Mutating a minibinder against mevalonate kinase

The target is mevalonate kinase from Candidatus Roizmanbacteria.

Target sequence: MKKVKVSAPGKLMIMGEHAVVYGHPCLVTAVDKRLYVEMELSNQLKDEIITPQVKESRFVLETIAYFKQKFNIKNNVRIVTKGDFSHQVGLGSSSAVTVATFKAMSLLFNLNLSPKEIFEMSYRVTLLIQGVGSGFDIAAATFGNTLYFVRGGKETENLPVKELPLIVGYSGVKADTPFYIRKVAEDFKNRRGDMERVFADIHRLVVDAKRAFFDDDLREAGILMTKNHALLKELGVSTDKLDRMVSAAVKAGAYGAKLSGAGGGDCMIALVNRLNREKVIEAIDKVGGEIINVNVNVEGVKVEKTL

Starting binder sequence: ALIIEQWEDDDGSGTLSIELFDDDGETLYSIEIDGDDYAEVEDAAEEFLKVWRSTNDVDELKRHAERLAA

Co-folded model of the target and the binder:
């Protein structure tokens, strides 16, 4: 009996939050906290979806349903998911499981779907469930590495970074991404010009940061990240906790820091060097941040070895 | 589709969710089962799956799930 095993990475947004929903570019990196999927044909009368510790079964269900309809599949499947991370820390468990499930289905049914096809179908499923989003998290889960990304995959460019020395601090609160996207739209509905100016400024920062990372100018990249945080505060999506963590990191010698994600919770990131890394970690910890140990710039969705 | 989720709650207890849907996506059965910790709900899920795979009788499955919840 054929059994397939795949994994997909989580994500961290480096720059461009919110503006990316409106078609502006972002920088996103894949992280080595991965979601694993095992899948096989089932003799049961219905699909079996088993998602321990990853409360993402709706994404799995909708992915399987979408795949079966699109490719006229009549078989039932058994899927078990396992994650390296809690869905509560905001590292992209929903996007990772969606992409991994599509990859597993493709392998199980010998369809050889391209990464682009997996991205497009995964993005459509997540829009069906969430109603909003740019697909940056789907892109990170699918393609991996560090990406310059425009909504819907209009542009997807691998950014060839040498080093991306990030510290990740969790605020202790999970953010509700659809809520914060809608909150920005509502808060600015009568001052669209102000919102468009902020997004244009974020756009410029992302383009400049792409260049800075390409040039290995981490000091400039950090400055740009901190400016992006200030613009996210202007949009009203930061919190006192996130601001304290960001300020503590910069004061301890980080090149720059900012919230990562939709805001209101989740994580912040700090760009560091070897000499200040431990001081930055200590500073974030002292203000109540929880350090999340991750490596960045990792491989996208992949087939796992069967042992 | 049969959907089984289990997770650890904030207080260290466990929750097991079992849902059964028909081919049109309508809920045939749904239950949540509480455990003292995650290991208990993991064991309960494993036990339910044994029964699920041994019978085609949905009413038997419902009775078993309800006994796990009692």
């Amino acid at each position: 009996m054929k059994k397939v095993k795949v994994s997909a990475p989580g994500k961290l947004m480096i720059m461009g939050e919110h503006a990316v929903v409106y078609g502006h570019p972002c920088l996103v990196t894949a992280v080595d906290k991965r979601l694993y999927v095992e899948m096989e044909l089932s003799n049961q009368l219905k699909d079996e979806i088993i998602t321990p510790q990853v409360k993402e079964s709706r994404f799995v269900l909708e992915t399987i349903a979408y795949f079966k309809q699109k490719f006229n599949i009549k078989n039932n499947v058994r899927i078990v998911t396992k994650g390296d991370f809690s869905h509560q820390v905001g590292l992209g468990s929903s996007s990772a499981v969606t992409v991994a499930t599509f990859k597993a289905m493709s392998l199980l049914f010998n369809l050889n779907l391209s990464p682009k096809e997996i991205f497009e179908m995964s993005y459509r499923v997540t829009l069906l469930i969430q109603g909003v989003g740019s697909g940056f998290d789907i892109a990170a889960a699918t393609f991996g590495n560090t990406l310059y990304f425009v909504r819907g995959g209009k542009e997807t460019e691998n950014l060839p970074v040498k080093e991306l020395p990030l510290i990740v601090g969790y605020s202790g609160v999970k953010a509700d991404t659809p809520f914060y996207i809608r909150k920005v739209a509502e808060d600015f509905k009568n001052r669209r010009g102000d919102m468009e100016r902020v997004f244009a400024d974020i756009h410029r920062l992302v383009v400049d940061a792409k260049r800075a990372f390409f040039d290995d100018d981490l000091r400039e990249a950090g400055i740009l990240m901190t400016k992006n945080h200030a613009l996210l505060k202007e949009l009203g999506v930061s919190t006192d906790k996130l601001d304290r963590m960001v300020s503590a990191a910069v004061k301890a010698g980080a090149y720059g820091a900012k919230l990562s994600g939709a805001g209101g919770g989740d994580c912040m990131i700090a760009l560091v060097n070897r000499l200040n890394r431990e001081k930055v970690i200590e500073a974030i910890d002292k203000v109540g941040g929880e350090i999340i140990n991750v490596n960045v710039n990792v491989e996208g969705v992949k087939v796992e070895k069967t042992l | 589709a049969l959907i089984i989720e289990q997770w650890e709650d904030d207080d260290g207890s466990g929750t097991l969710s079992i849902e059964l849907f028909d081919d049109d996506g309508e809920t045939l059965y749904s239950i949540e089962i509480d455990g003292d910790d995650y290991a208990e709900v993991e064991d309960a899920a494993e036990e339910f799956l044994k029964v699920w795979r041994s019978t085609n009788d949905v009413d038997e499955l419902k009775r078993h799930a309800e006994r796990l919840a009692a």

All structures and binding outcomes here are computed predictions, not laboratory measurements.

Variant 1. Should I4->L go into the next round of design? Prediction: No, it seems to undermine binding. I4, in the binder's first strand, makes backbone hydrogen bonds with target I49 and T51. With leucine, the complex can no longer be modelled with confidence. Leucine favors strands less than isoleucine does, which may matter in this background. The starting design remains the incumbent, the best so far.

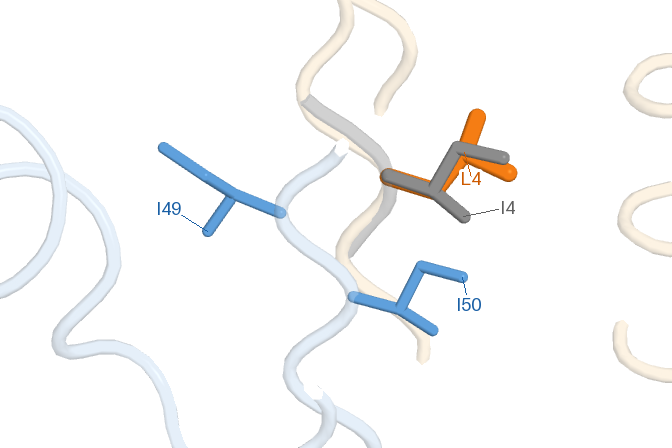
Binder I4->L near target I49 and I50, with the old side chain gray, the new one orange and target residues blue. Dashes in these pictures mark polar contacts in a single prediction; the text goes by what most predictions agree on, which may be fewer bonds.

Variant 2. Does Q6->R weaken binding? Prediction: Yes, severely. Q6, further along the same strand, rests against target P52 and forms a backbone hydrogen bond with target Q53. The arginine variant has no reliable placement on the target. A long, positive side chain may suit the proline ring poorly, especially with target K55 nearby in the chain. Q6 stays.

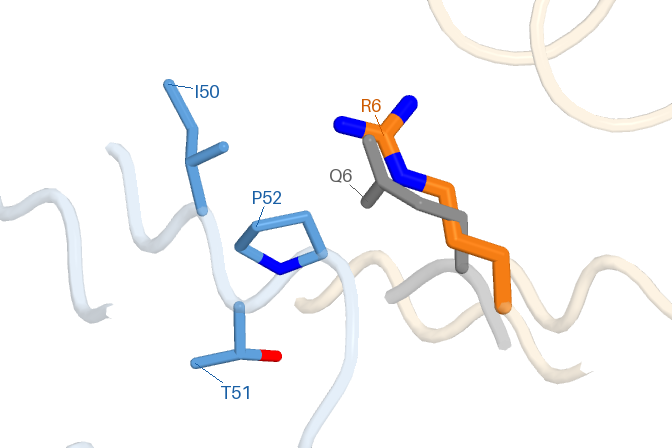
Binder Q6->R with target I50, T51 and P52.

Variant 3. Should the L2->A variant bind the target worse than the incumbent? Prediction: Yes, far worse. L2 begins the strand pairing, with backbone hydrogen bonds to target D47 and I49. Alanine could make the same bonds, yet the binding position becomes uncertain. The larger hydrophobic side chain may help hold this end of the strand in shape. The mutation is dropped.

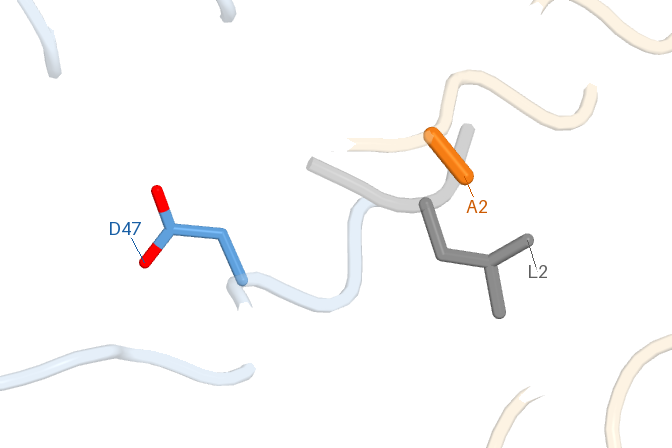
Binder L2->A with target D47.

Variant 4. Does Y38->T weaken or strengthen binding? Prediction: It weakens it greatly. Y38 extends from the binder's helix to lie against Q53 in a target loop. Threonine is much shorter and less comfortable in a helix, and this variant yields no dependable complex. Losing the ring's reach is a plausible cause. The incumbent is unchanged.

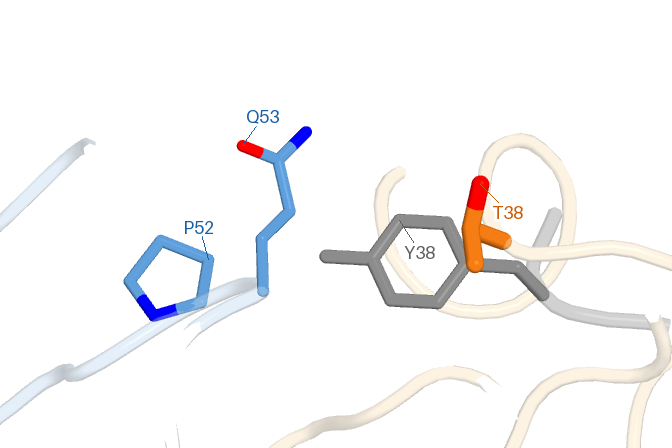
Binder Y38->T with target P52 and Q53.

Variant 5. Would I3->V make a stronger or a weaker candidate? Prediction: Stronger, it seems. In the first strand, I3 touches target I49 and the helix residue L61. Valine, one carbon smaller, keeps only I49, but binder F21 now meets L61. Binder N56 also gains a hydrogen bond to target Q44 and contact with target L45. The smaller side chain may let its neighbors settle closer. This variant becomes the incumbent.

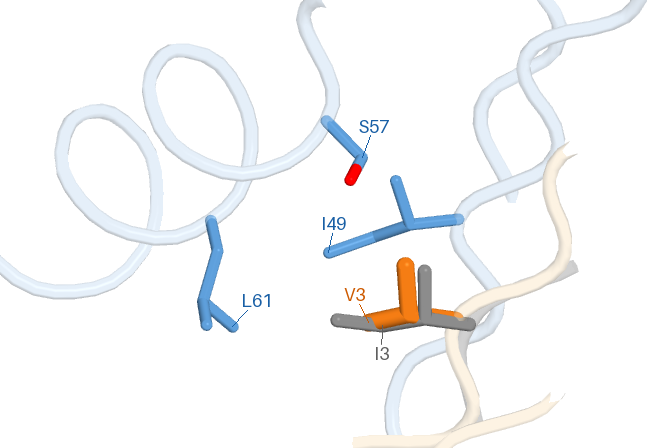
Binder I3->V with target I49, S57 and L61.

Variant 6. Is D23->N worth carrying forward? Prediction: No, it appears to reduce binding. D23, in a binder loop, forms a salt bridge with target K46 in the starting design but only grazes it in the incumbent. Neutral asparagine makes no lasting target contact, and binder N56 loses target Q44 and L45. Even a loose attraction to the lysine may be useful, so D23 stays.

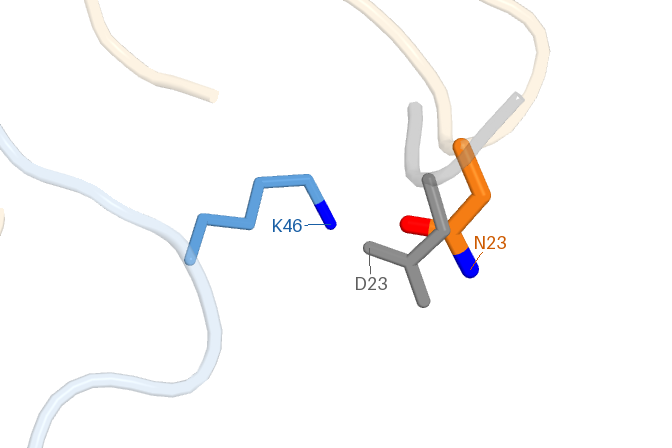
Binder D23->N with target K46.

Variant 7. With V3 in place, does Q6->R weaken binding? Prediction: Yes, by a wide margin. Glutamine still contacts target P52 and pairs with the backbone of target Q53, while arginine again leaves no trustworthy model of the complex. The same result in both backgrounds suggests a poor fit for arginine at this position. The incumbent stands.

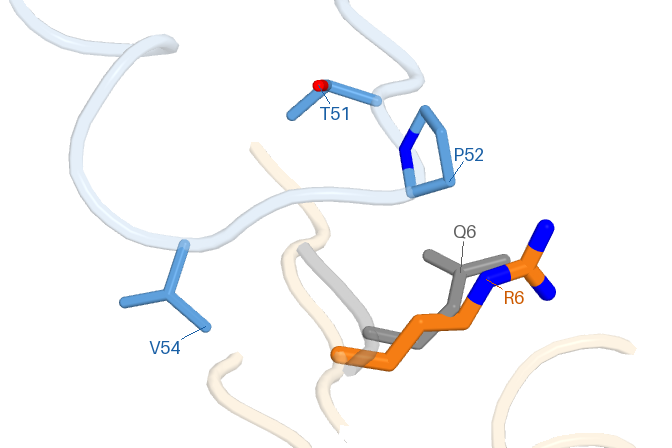
Binder Q6->R with target T51, P52 and V54.

Variant 8. Should the R53->W variant bind worse than the incumbent? Prediction: No, about the same. R53, in the binder's helix, touches target Q44 and forms a salt bridge with target E48, but sits near the like charge of target R78. Tryptophan keeps Q44, hydrogen-bonds to E48 and lies against R78. Binder N56 loses its hydrogen bond to Q44. Relief from repulsion may offset the lost salt bridge, and R53 is retained.

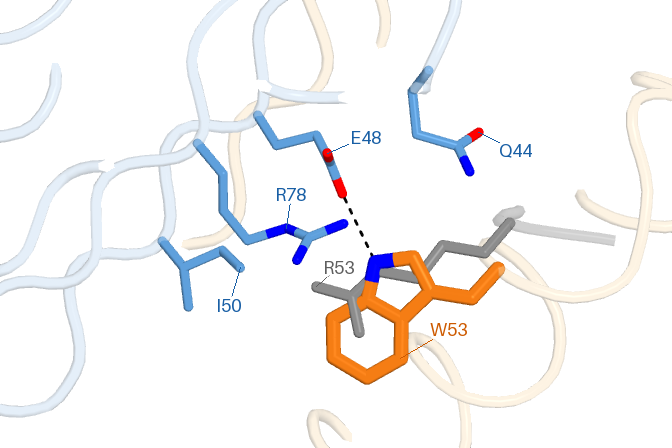
Binder R53->W with target Q44, E48, I50 and R78.

Variant 9. Does Y38->W weaken or strengthen binding? Prediction: It weakens it. The larger ring keeps tyrosine's contact with target Q53 and adds target P52, while binder N56 loses its hydrogen bond to target Q44. The extra bulk may shift the binder unfavorably, though the contacts do not settle the cause. The variant is set aside.

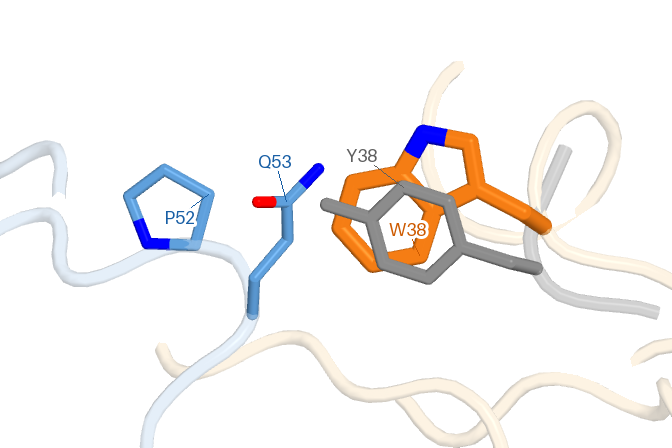
Binder Y38->W with target P52 and Q53.

Variant 10. Would I4->V give a stronger or a weaker candidate? Prediction: Stronger, it appears. Valine preserves the backbone hydrogen bonds to target I49 and T51. Next door, binder E5 now touches and hydrogen-bonds to T51 and bonds to the backbone of target K55, although binder N56 loses target Q44 and L45. A compact, strand-favoring side chain may seat this stretch better. The new incumbent carries V3 and V4.

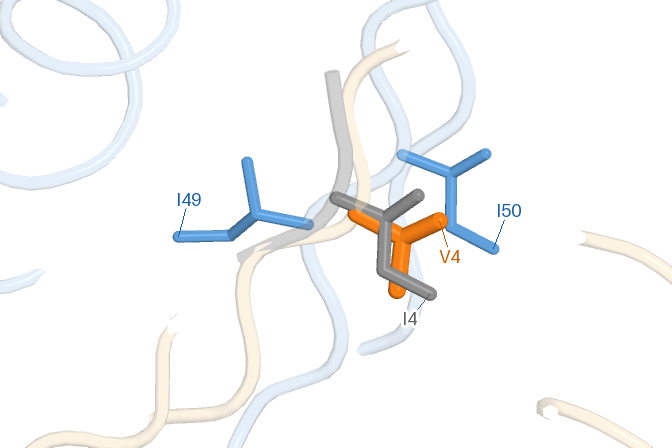
Binder I4->V with target I49 and I50.

Variant 11. Should Q6->L + G25->I go into the next round? Prediction: Yes, the pair seems to boost binding. L6 keeps glutamine's contact with target P52 and its backbone bond to target Q53. In a binder loop, G25 has no persistent target contact, whereas I25 reaches L61 and A65 on the target helix. Binder E5 gives up its packing against target T51 and its bond to the K55 backbone, and binder D23 loses a salt bridge with target K46. Added hydrophobic burial may outweigh these losses, but neither mutation can be credited alone. Both join the incumbent.

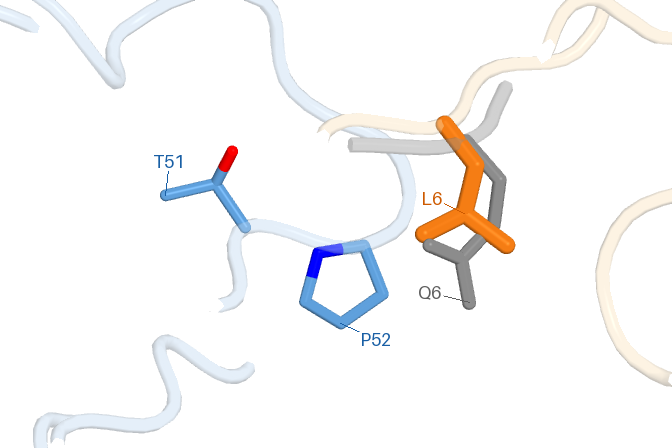
Binder Q6->L with target T51 and P52.

Variant 12. Does L2->I weaken binding? Prediction: No, binding looks unaffected. Isoleucine keeps the backbone bonds to target D47 and I49 and adds contact with target E48, while binder A1 meets D47. In exchange, binder E5 loses its links to target T51, K55 and E56. Set beside the alanine result, this suggests that hydrophobic bulk matters more here than exact shape. L2 stays.

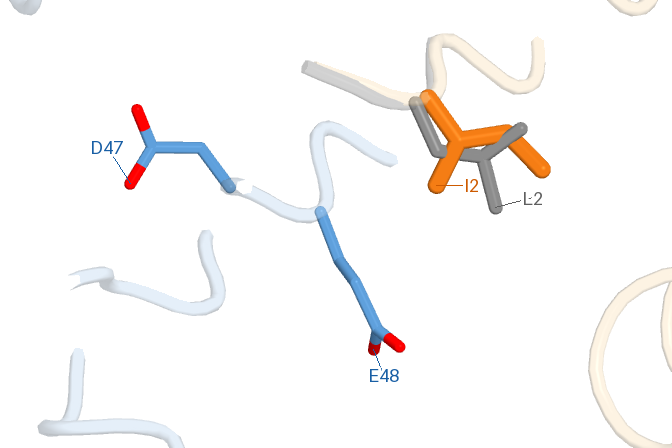
Binder L2->I with target D47 and E48.

Variant 13. Should the V3->I + V4->L variant bind worse than the incumbent? Prediction: No, about equally well. I3 keeps target I49 and adds S57 and L61, while L4 keeps the backbone pairing and adds target I50. Binder L6 gains a backbone bond to target T51, but binder E5 loses hydrogen bonds to T51 and the E56 backbone, and binder L20 leaves target K46. Variant 1 also has I3 and L4, so L6 and I25 may make this combination easier to tolerate. The valines are kept.

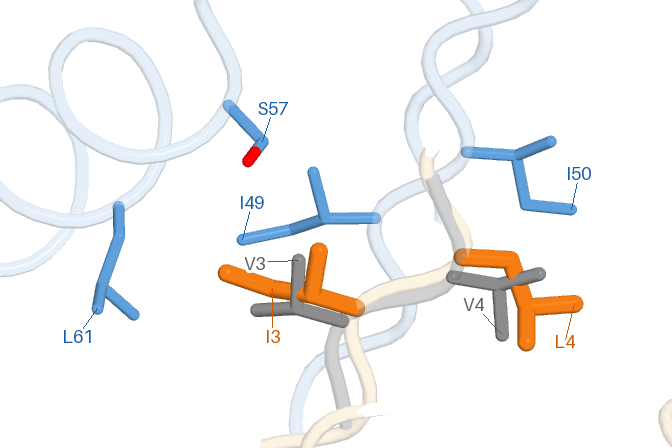
Binder V3->I + V4->L with target I49, I50, S57 and L61.

Variant 14. Does E5->M + L6->I weaken or strengthen binding? Prediction: It weakens it. E5, in the first strand, hydrogen-bonds to target T51 and S57 and to the backbone of E56 and S57, and rests against target K55. Methionine cannot replace that polar network and only brushes T51, V54, K55 and S57. I6 keeps leucine's contacts, and binder I25 gains target E62. Losing the glutamate is the likelier cause, though the mutations are not tested separately. Neither is kept.

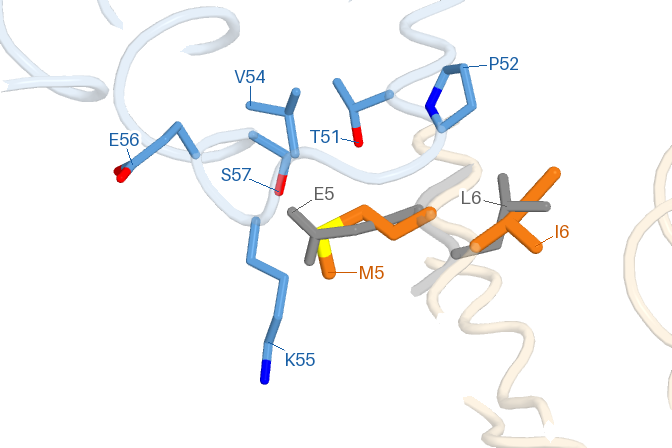
Binder E5->M + L6->I with target T51, P52, V54, K55, E56 and S57.

Variant 15. Would Y38->T make the present incumbent a stronger or a weaker candidate? Prediction: Weaker, it seems. This time the complex can be modelled, and threonine loses tyrosine's contact with target Q53 without finding another partner. Binder I25 picks up target E62, apparently too little to compensate. The short side chain probably cannot span the gap, and Y38 remains.

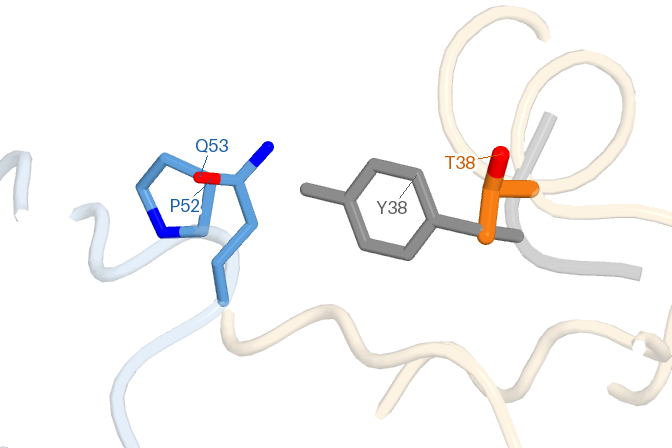
Binder Y38->T with target P52 and Q53.

Variant 16. Should Y38->F be carried forward? Prediction: No, it seems to lessen binding. Phenylalanine lacks only tyrosine's hydroxyl and still lies against target Q53. Elsewhere, binder E5 loses its hydrogen bond to target T51, and binder R53 no longer packs against target R78. The hydroxyl has no evident bond to the target, so the local contacts leave its advantage unexplained. The incumbent holds.

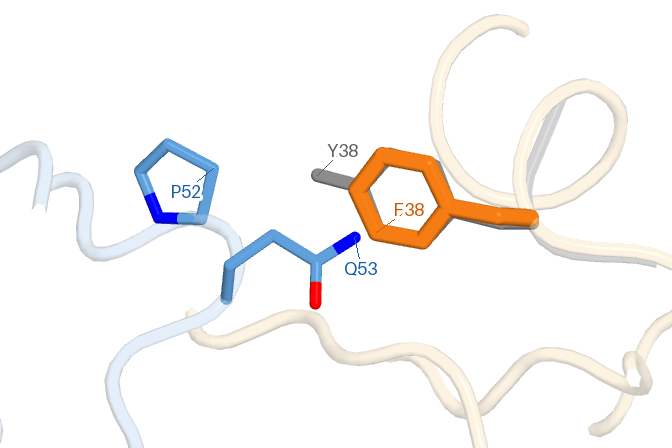
Binder Y38->F with target P52 and Q53.

The best design overall is variant 11, which carries I3->V + I4->V + Q6->L + G25->I. It is predicted to bind far better than the starting design, with a confidently modelled interface.

Final binder sequence: ALVVELWEDDDGSGTLSIELFDDDIETLYSIEIDGDDYAEVEDAAEEFLKVWRSTNDVDELKRHAERLAA

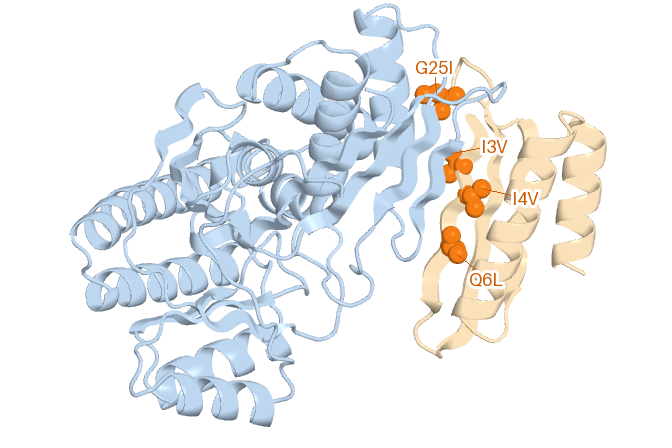
The final complex, with the target pale blue, the binder pale orange and the side chains changed by I3->V + I4->V + Q6->L + G25->I as orange spheres.

The predictions favor a binder whose first strand pairs with the target backbone from D47 to Q53, through binder positions 2, 4 and 6. Position 2 suits leucine or isoleucine. Valine is favored at 3 and 4, although I3 with L4 does about as well in the final background. Position 5 appears to need a hydrogen-bond acceptor such as glutamate, facing the target stretch from T51 to S57. Leucine at 6, against target P52, is favored together with isoleucine at 25, which joins binder F21 on the hydrophobic patch around target L61.

On the binder's helix, the predictions favor tyrosine at 38 over every replacement tried, while position 53 accepts arginine or tryptophan beside target E48. Binder W7, L20, L49, W52 and N56 also touch the target, but their preferences are untested. The changes to avoid are alanine at 2, arginine at 6, methionine at 5 paired with isoleucine at 6, and threonine, tryptophan or phenylalanine at 38. Asparagine at 23 and, in the starting background, leucine at 4 are also predicted to weaken binding.